Mutating a minibinder against an ArsD family protein

The target was an arsenic metallochaperone ArsD family protein from Christensenella.

Target sequence: MIMVRAADRSLTFYESRKYCNDNKLECSAFEKRVKNISCCPVKRLFYEDSKEECMSNRDVNDVISCAGVEMLPITIIDGALCKLEKYPSDEEIRNMKGKR

Starting binder sequence: GEEEEEEERILRQLRRFAKTPPSAEEFARFVDENFFKKFQNSPFFSFFLSLYKRVLRNFLLASAAGDEESKEEIIRKFARFLLRSFYSSSQ

Backbone model:
């Protein structure tokens, strides 16, 4: 059986060091989970380290500019903004499709 | 059609708000009339509510501080996001 790769999918997580310092258990659990994602490209960007790159994404720029960095973490799946303020669960990552 | 005319009306209102920030009451009424009632069944509704709550809070804080530049920036960025997310399908 030929396995269909998910190479057309992309996952980008825009994250906050402050959020993770305030929510250490959630971020530690996410770190372990995200390391096991091997079916598609995964990019993680921390706002405090890579502000210019984070703000180059139009959706992230607009959200942070109008609502603040408290909207982090922000999840972009296949180029579409899919979650704000919390990391997605593994089920949410698997089921987030077709919005764009 | 009528949907395109409504989208243009909303776009004009958002552009006006980006240039001349509304009062908090005007802003809340605009969002209620044009987004809550219209898009309450949309798959984007849940994160729209979260975003709107933060936008409103930041707008009210900027208003209390008399910071007109921040009020304008907040409205402009929110308006651009809404236009792209909810009304850009005709592009």
């Amino acid at each position: 059986m030929i396995m269909v790769r998910a190479a057309d999918r992309s996952l980008t997580f825009y994250e906050s060091r402050k959020y993770c310092n305030d929510n250490k258990l959630e971020c530690s659990a996410f770190e372990k989970r995200v390391k096991n994602i091997s079916c598609c490209p995964v990019k993680r960007l921390f706002y405090e380290d890579s502000k210019e790159e984070c703000m180059s994404n139009r959706d992230v720029n607009d959200v942070i500019s109008c609502a603040g960095v408290e909207m982090l973490p922000i999840t972009i799946i296949d180029g579409a903004l899919c979650k704000l303020e919390k990391y997605p669960s593994d089920e949410e990552i698997r089921n987030m499709k077709g919005k764009r | 059609g009528e949907e395109e005319e409504e989208e243009e009306r909303i776009l004009r209102q958002l552009r006006r708000f980006a240039k001349t920030p509304p009062s908090a009451e005007e802003f809340a009424r605009f969002v209620d009339e044009n987004f809550f009632k219209k898009f309450q069944n949309s798959p984007f509704f849940s994160f729209f509510l979260s975003l709107y709550k933060r936008v409103l809070r930041n707008f009210l804080l900027a208003s209390a501080a008399g910071d007109e530049e921040s009020k304008e920036e907040i409205i402009r960025k929110f308006a651009r996001f809404l236009l792209r997310s909810f009304y850009s399908s005709s592009q």

Every structure and outcome here reflects a computer prediction of the interface, not a laboratory measurement.

Round 1 assessed F47I+I74W, whose predicted binding was far weaker than that of the running best, the starting design. The binder's Phe47, on helix 3, had rested against the target's Leu81 and Leu84, and Ile74, on helix 4, against Cys66. The variant could not be placed reliably, so its contacts were unknown. Losing a broad ring or crowding Cys66 with tryptophan could each have hurt.

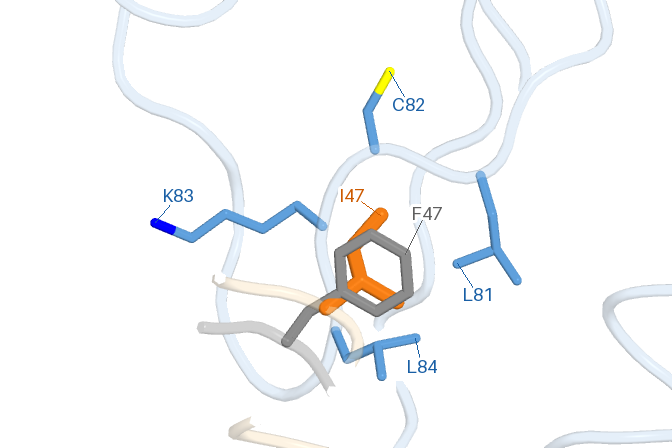
F47I near the target's Leu81, Cys82 and Leu84, with the old side chain gray, the new one orange and target residues blue. The close-ups each come from a single predicted structure, whose polar contacts are dashed; the text follows the consensus of the predictions, so the two can differ.

Round 2 tried F44E+F81H, and modelled binding dropped sharply. The binder's Phe44 had touched the target's Lys99, while Phe81 lay against Asp59, Val63 and Leu81. No dependable complex emerged. Both replacements were more polar, and histidine may have been a poor partner for the greasy valine and leucine.

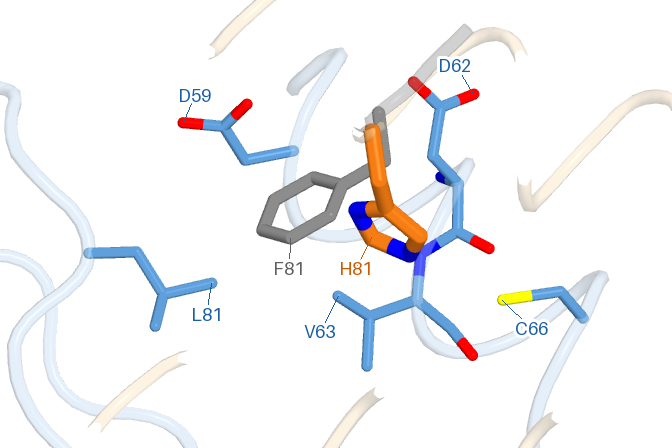
F81H, overlaid on the earlier pose, near the target's Asp59, Val63 and Leu81.

In round 3, I74M+R84Y against the running best was predicted to be a large win for the running best. Besides changing the contact with the target's Cys66, the pair removed the binder's Arg84, which had formed salt bridges to Asp59 and Asp62 and a hydrogen bond to the backbone of Arg58. The variant's position was uncertain, but neutral tyrosine could not have replaced that charge pairing.

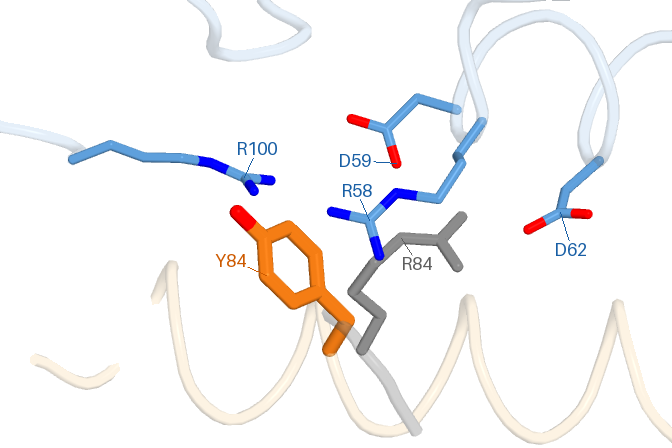
R84Y, overlaid on the earlier pose, near the target's Arg58, Asp59 and Asp62.

Introducing R57Y+F78M in round 4 greatly lowered predicted binding. The binder's Arg57 had paired with the target's Glu70, and Phe78 had leaned on Cys66. One mutation removed a charge and the other traded a rigid ring for a flexible chain. Without a trustworthy structure, their effects could not be separated.

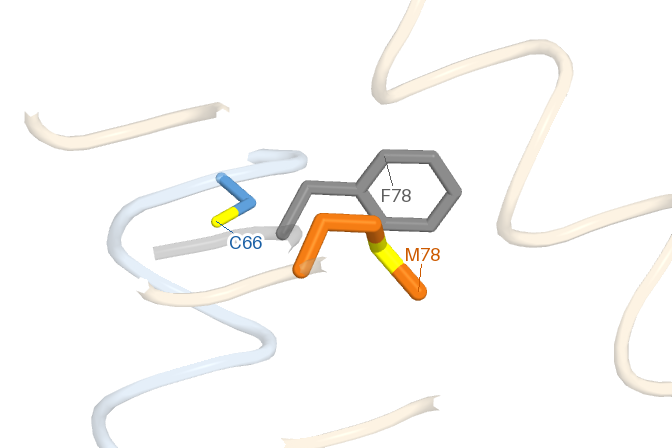
F78M beside the target's Cys66.

In round 5, the P43K+F78M change strongly decreased the binder's computed affinity and again left its placement unclear. The binder's Pro43 had made no lasting target contact. A second loss with Met78 suggested that the target's Cys66 preferred the ring, although replacing a proline could also have altered helix 3.

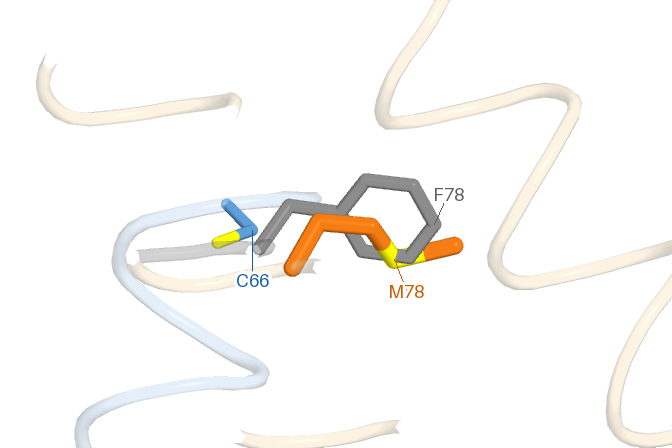
F78M next to the target's Cys66.

Round 6 examined F47A+L51Q, whose binding was predicted to fall far short of the running best. The binder's Phe47 had covered the target's Leu81 and Leu84, and Leu51 had met Val63 and Met71. The prediction settled on no clear arrangement. Shrinking one side chain and making the other polar probably weakened this hydrophobic patch.

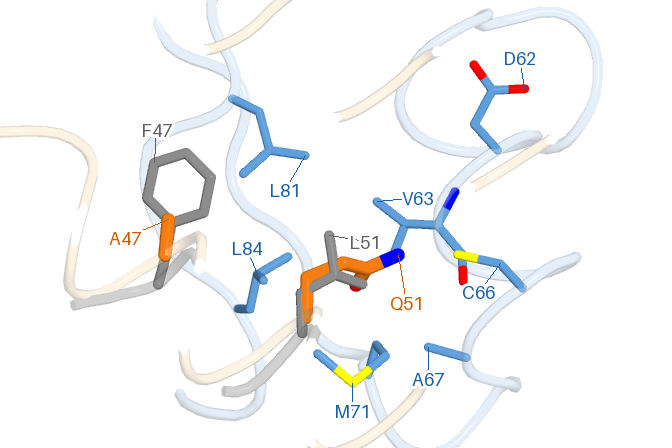
L51Q+F47A, overlaid on the earlier pose, near the target's Val63, Met71, Leu81 and Leu84.

Round 7 tried K77R+R84Y, and predicted binding fell steeply, with no reliable docking. The binder's Lys77 had hydrogen-bonded to the target's Asn61 and lain along Asp62 and Ser65. Arginine kept its charge but added bulk, while Tyr84 again gave up the salt bridges to Asp59 and Asp62.

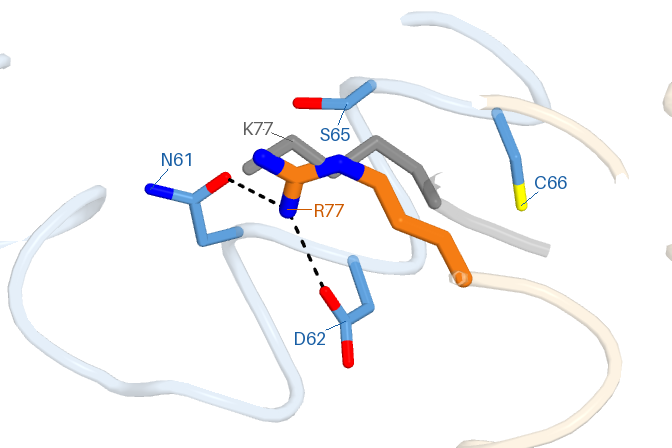
K77R near the target's Asn61, Asp62 and Ser65.

In round 8, R54S+N58S was compared with the running best, and the computed advantage went heavily to the running best. The binder's Arg54 had touched the target's Ala67, Glu70 and Met71 and formed a salt bridge with Glu85. Asn58 had hydrogen-bonded to the backbone of Cys66 and Ala67. The new contacts were unresolved, but serine may have been too short to replace that asparagine.

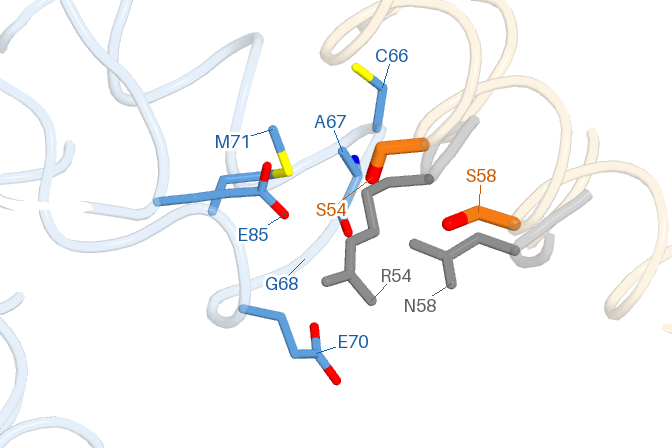
R54S+N58S, overlaid on the earlier pose, near the target's Cys66, Ala67, Glu70, Met71 and Glu85.

Introducing N58Y+R84V in round 9 cut modelled binding severely and gave no credible complex. Tyrosine lacked the compact amide that the binder's Asn58 had offered to the backbone of the target's Cys66 and Ala67, and valine could not pair with Asp59 or Asp62. Either loss might have been enough, and none of the mutations so far was kept.

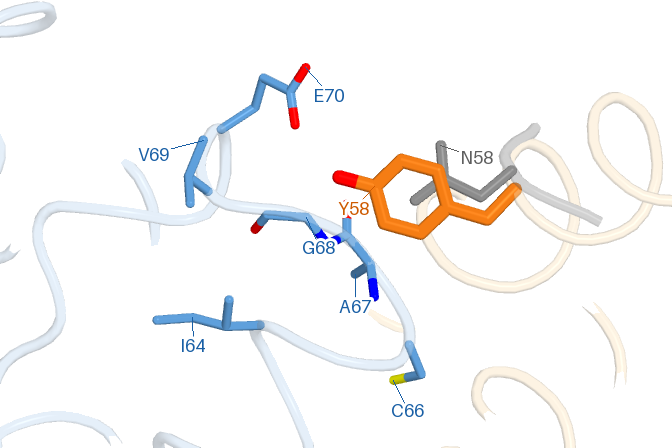
N58Y, overlaid on the earlier pose, near the target's Cys66, Ala67 and Gly68.

In round 10, the R54A+K77A change greatly increased predicted affinity, and the variant became the running best. The binder's Ala54 still touched the target's Ala67 and Met71, but the contacts with Glu70 and Glu85 were gone. Ala77 gave up the hydrogen bond to Asn61, kept Asp62 and Ser65, and added Cys66. Elsewhere on the binder, Arg80 came against Asp62, while Leu51 lost Met71.

Shorter side chains may have let both helices seat more snugly, though neither alanine could be credited alone. Salt bridges exposed to water often contribute little, which might explain why one could be spared.

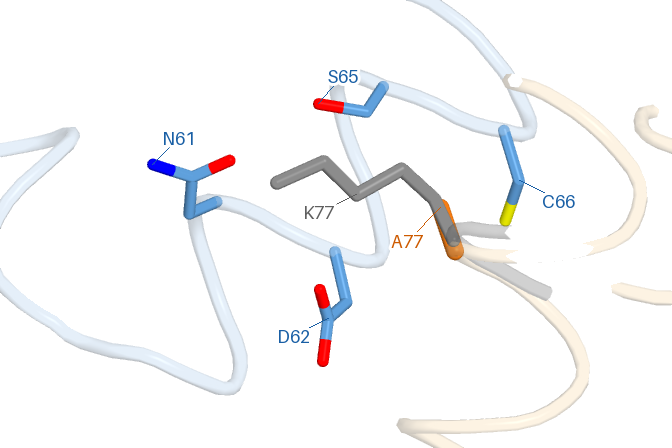
K77A near the target's Asn61, Asp62, Ser65 and Cys66.

Round 11 assessed F81Y+R84A, whose predicted binding was much weaker than that of the new running best. The binder's Tyr81 kept the target's Val63 but lost Asp59 and Leu81. Ala84 made no persistent contact, abandoning both aspartate salt bridges and the bond to the Arg58 backbone. Those losses plausibly explained the decline.

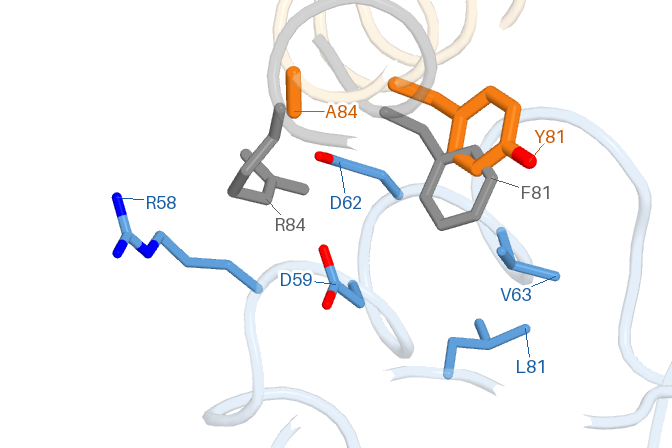
F81Y+R84A near the target's Arg58, Asp59, Asp62, Val63 and Leu81.

Round 12 tried A54V+I74V, and computed binding dropped a long way, leaving the pose in doubt. Valine added branching where the binder's Ala54 had met the target's Ala67 and Met71, and removed a carbon where Ile74 had met Cys66. Valine also favors helices less than alanine does, so either fit or helix stability may have suffered.

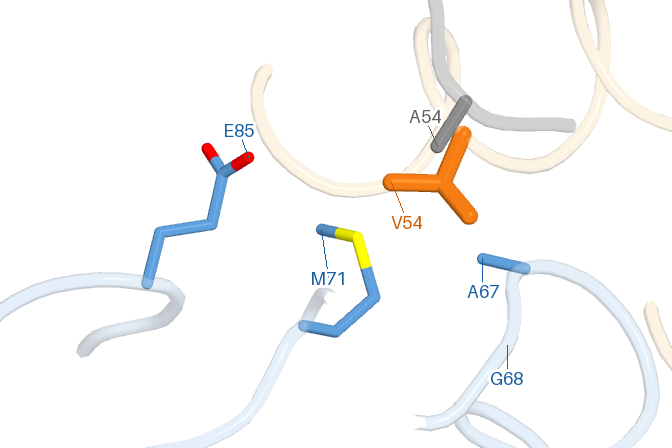
A54V, overlaid on the earlier pose, near the target's Ala67 and Met71.

In round 13, setting N58V+I74L against the running best gave the running best a wide predicted lead. No convincing structure resulted. Valine's side chain could not make the hydrogen bonds from the binder's Asn58 to the target's Cys66 and Ala67 backbone, and leucine reshaped position 74's contact with Cys66. All three replacements of Asn58 had accompanied losses, though always with a second mutation.

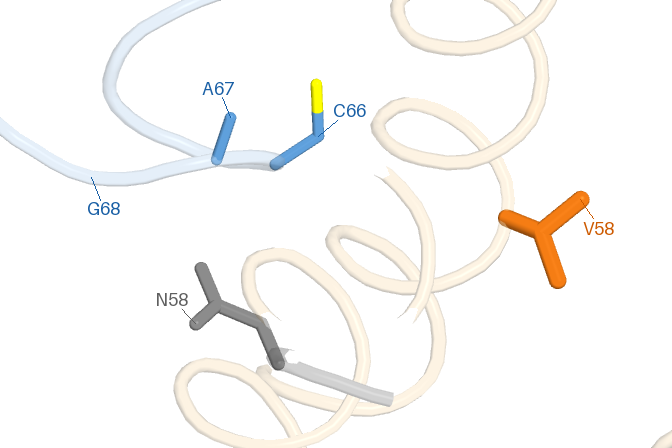
N58V, overlaid on the earlier pose, near the target's Cys66 and Ala67.

Introducing A77R+F81M in round 14 lowered expected binding substantially. The binder's Ala77 had sat against the target's Asp62, Ser65 and Cys66, with Phe81 against Asp59, Val63 and Leu81. The variant's orientation was unresolved, but a long side chain at 77 may have undone the close fit, despite the acidic neighbor.

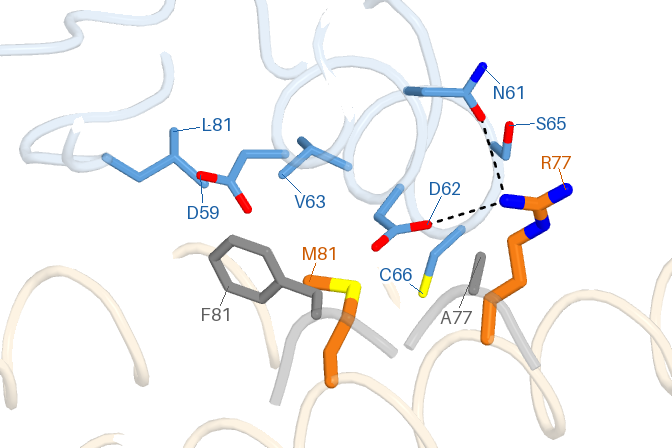
A77R+F81M near the target's Asp62, Val63, Ser65, Cys66 and Leu81.

In round 15, the L51V+A77F change sharply decreased modelled affinity, and no firm placement was found. Valine shortened the binder's Leu51, which had reached the target's Val63. Phenylalanine put a large ring where Ala77 had met Asp62, Ser65 and Cys66, again suggesting limited room there.

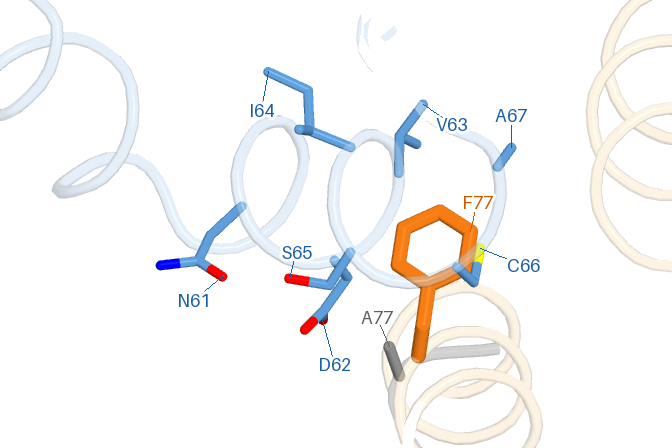
A77F, overlaid on the earlier pose, near the target's Asp62, Ser65 and Cys66.

Round 16 examined A77V+R80L, whose computed binding was far below that of the running best. The binder's Val77 kept the target's Asp62 and Cys66 but lost Ser65. Leu80 had no stable contact, whereas Arg80 had formed a salt bridge with Asp62. The binder's Phe81 gained Asp62, but Arg84 lost its bond to the Arg58 backbone, hinting that helix 4 had shifted.

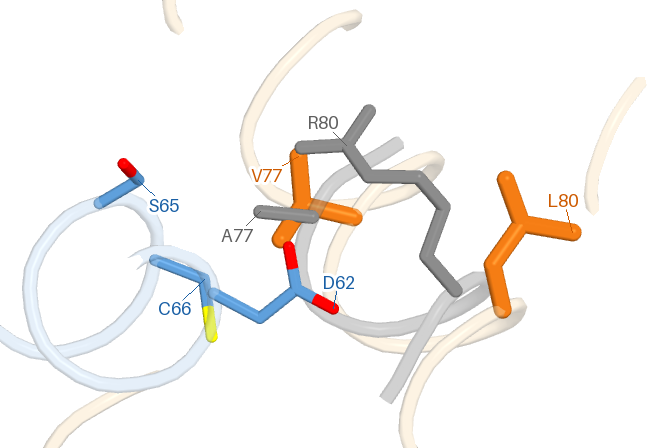
A77V+R80L near the target's Asp62, Ser65 and Cys66.

Round 17 tried R57M+R80K, and predicted binding fell greatly. The binder's Arg57 had by then only grazed the target's Ala67, and Met57 made no lasting contact. Lys80 preserved the salt bridge to Asp62, while the binder's Asn58 lost its hydrogen bond to the Ala67 backbone. These modest changes did not readily explain so large a decline.

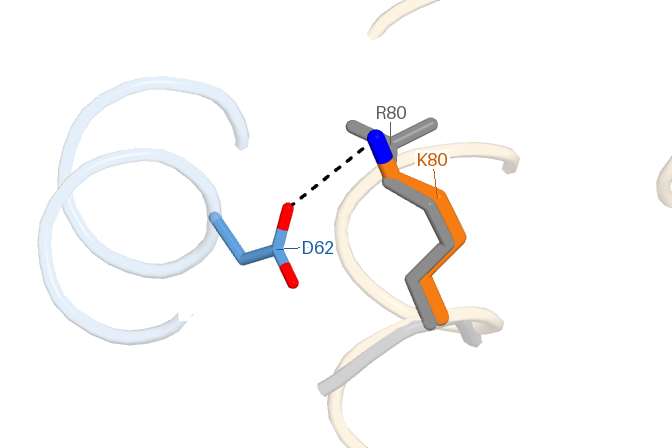
R80K beside the target's Asp62.

In round 18, A54V+R80Q against the running best came out strongly in the running best's favor, as modelled. The binder's Val54 retained the target's Ala67 and Met71, but neutral Gln80 merely brushed Asp62. Elsewhere, the binder's Ser50 lost its hydrogen bond to Glu85, Asn58 stopped pressing against Ala67, and Phe81 left Asp59. Extra bulk and lost charge may both have loosened the interface.

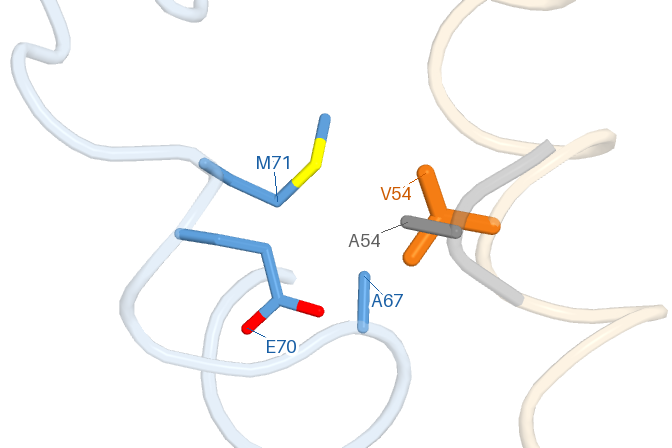
A54V near the target's Ala67, Glu70 and Met71.

Introducing E7L+F81V in round 19 raised predicted binding, and the variant became the running best. The binder's position 7, on helix 1, had no steady target contact before or after. Val81 kept the target's Val63 and gained Asp62 while giving up Asp59 and Leu81, and the binder's Leu51 lost Val63. A compact nonpolar side chain may have fitted better than phenylalanine, histidine, tyrosine or methionine, but an indirect effect of Leu7 could not be excluded.

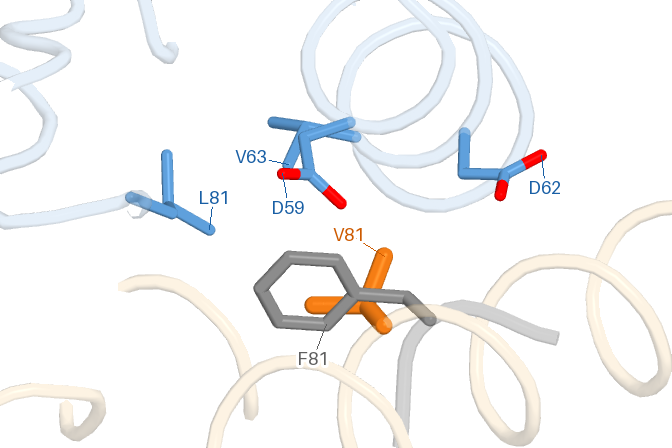
F81V near the target's Asp59, Asp62, Val63 and Leu81.

That variant was the overall best. It carried R54A+K77A and E7L+F81V, had a confidently modelled interface, and was predicted to bind far better than the starting design.

Final binder sequence: GEEEEELERILRQLRRFAKTPPSAEEFARFVDENFFKKFQNSPFFSFFLSLYKAVLRNFLLASAAGDEESKEEIIRAFARVLLRSFYSSSQ

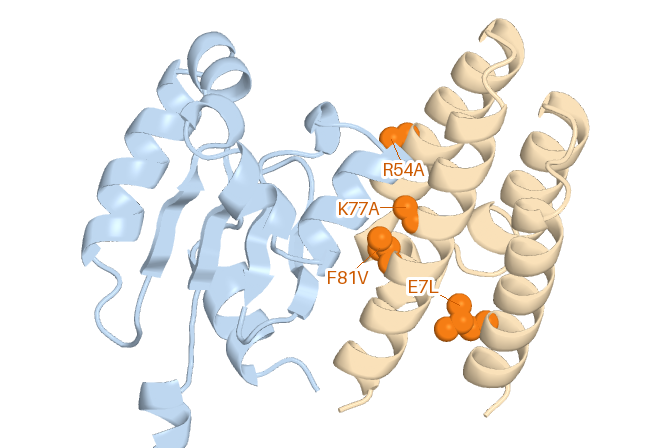
The final complex, with the target pale blue, the binder pale orange and side chains that differ from the start as orange spheres.

The predictions favored a binder whose helices 3 and 4 fitted closely around the target's Asp62 to Ala67 stretch. Alanine suited binder positions 54 and 77, and valine suited 81. The binder's Val55, Ile74 and Phe78 gave nonpolar cover to Cys66, while Phe47 met Cys82, Phe48 met Leu81 and Leu84, and Leu51 met Leu84.

The favored polar contacts were the binder's Asn58 bonding to the Cys66 and Ala67 backbone, Ser50 bonding to Glu85, Arg80 pairing with Asp62, and Arg84 pairing with Asp59 and Asp62. Because mutations came in pairs, each preference remained an inference. The predictions argued against anything larger than alanine at 54 or 77, polar groups at 51 or 81, and replacing Asn58, Ile74, Phe78, Arg80 or Arg84, even with a similar residue.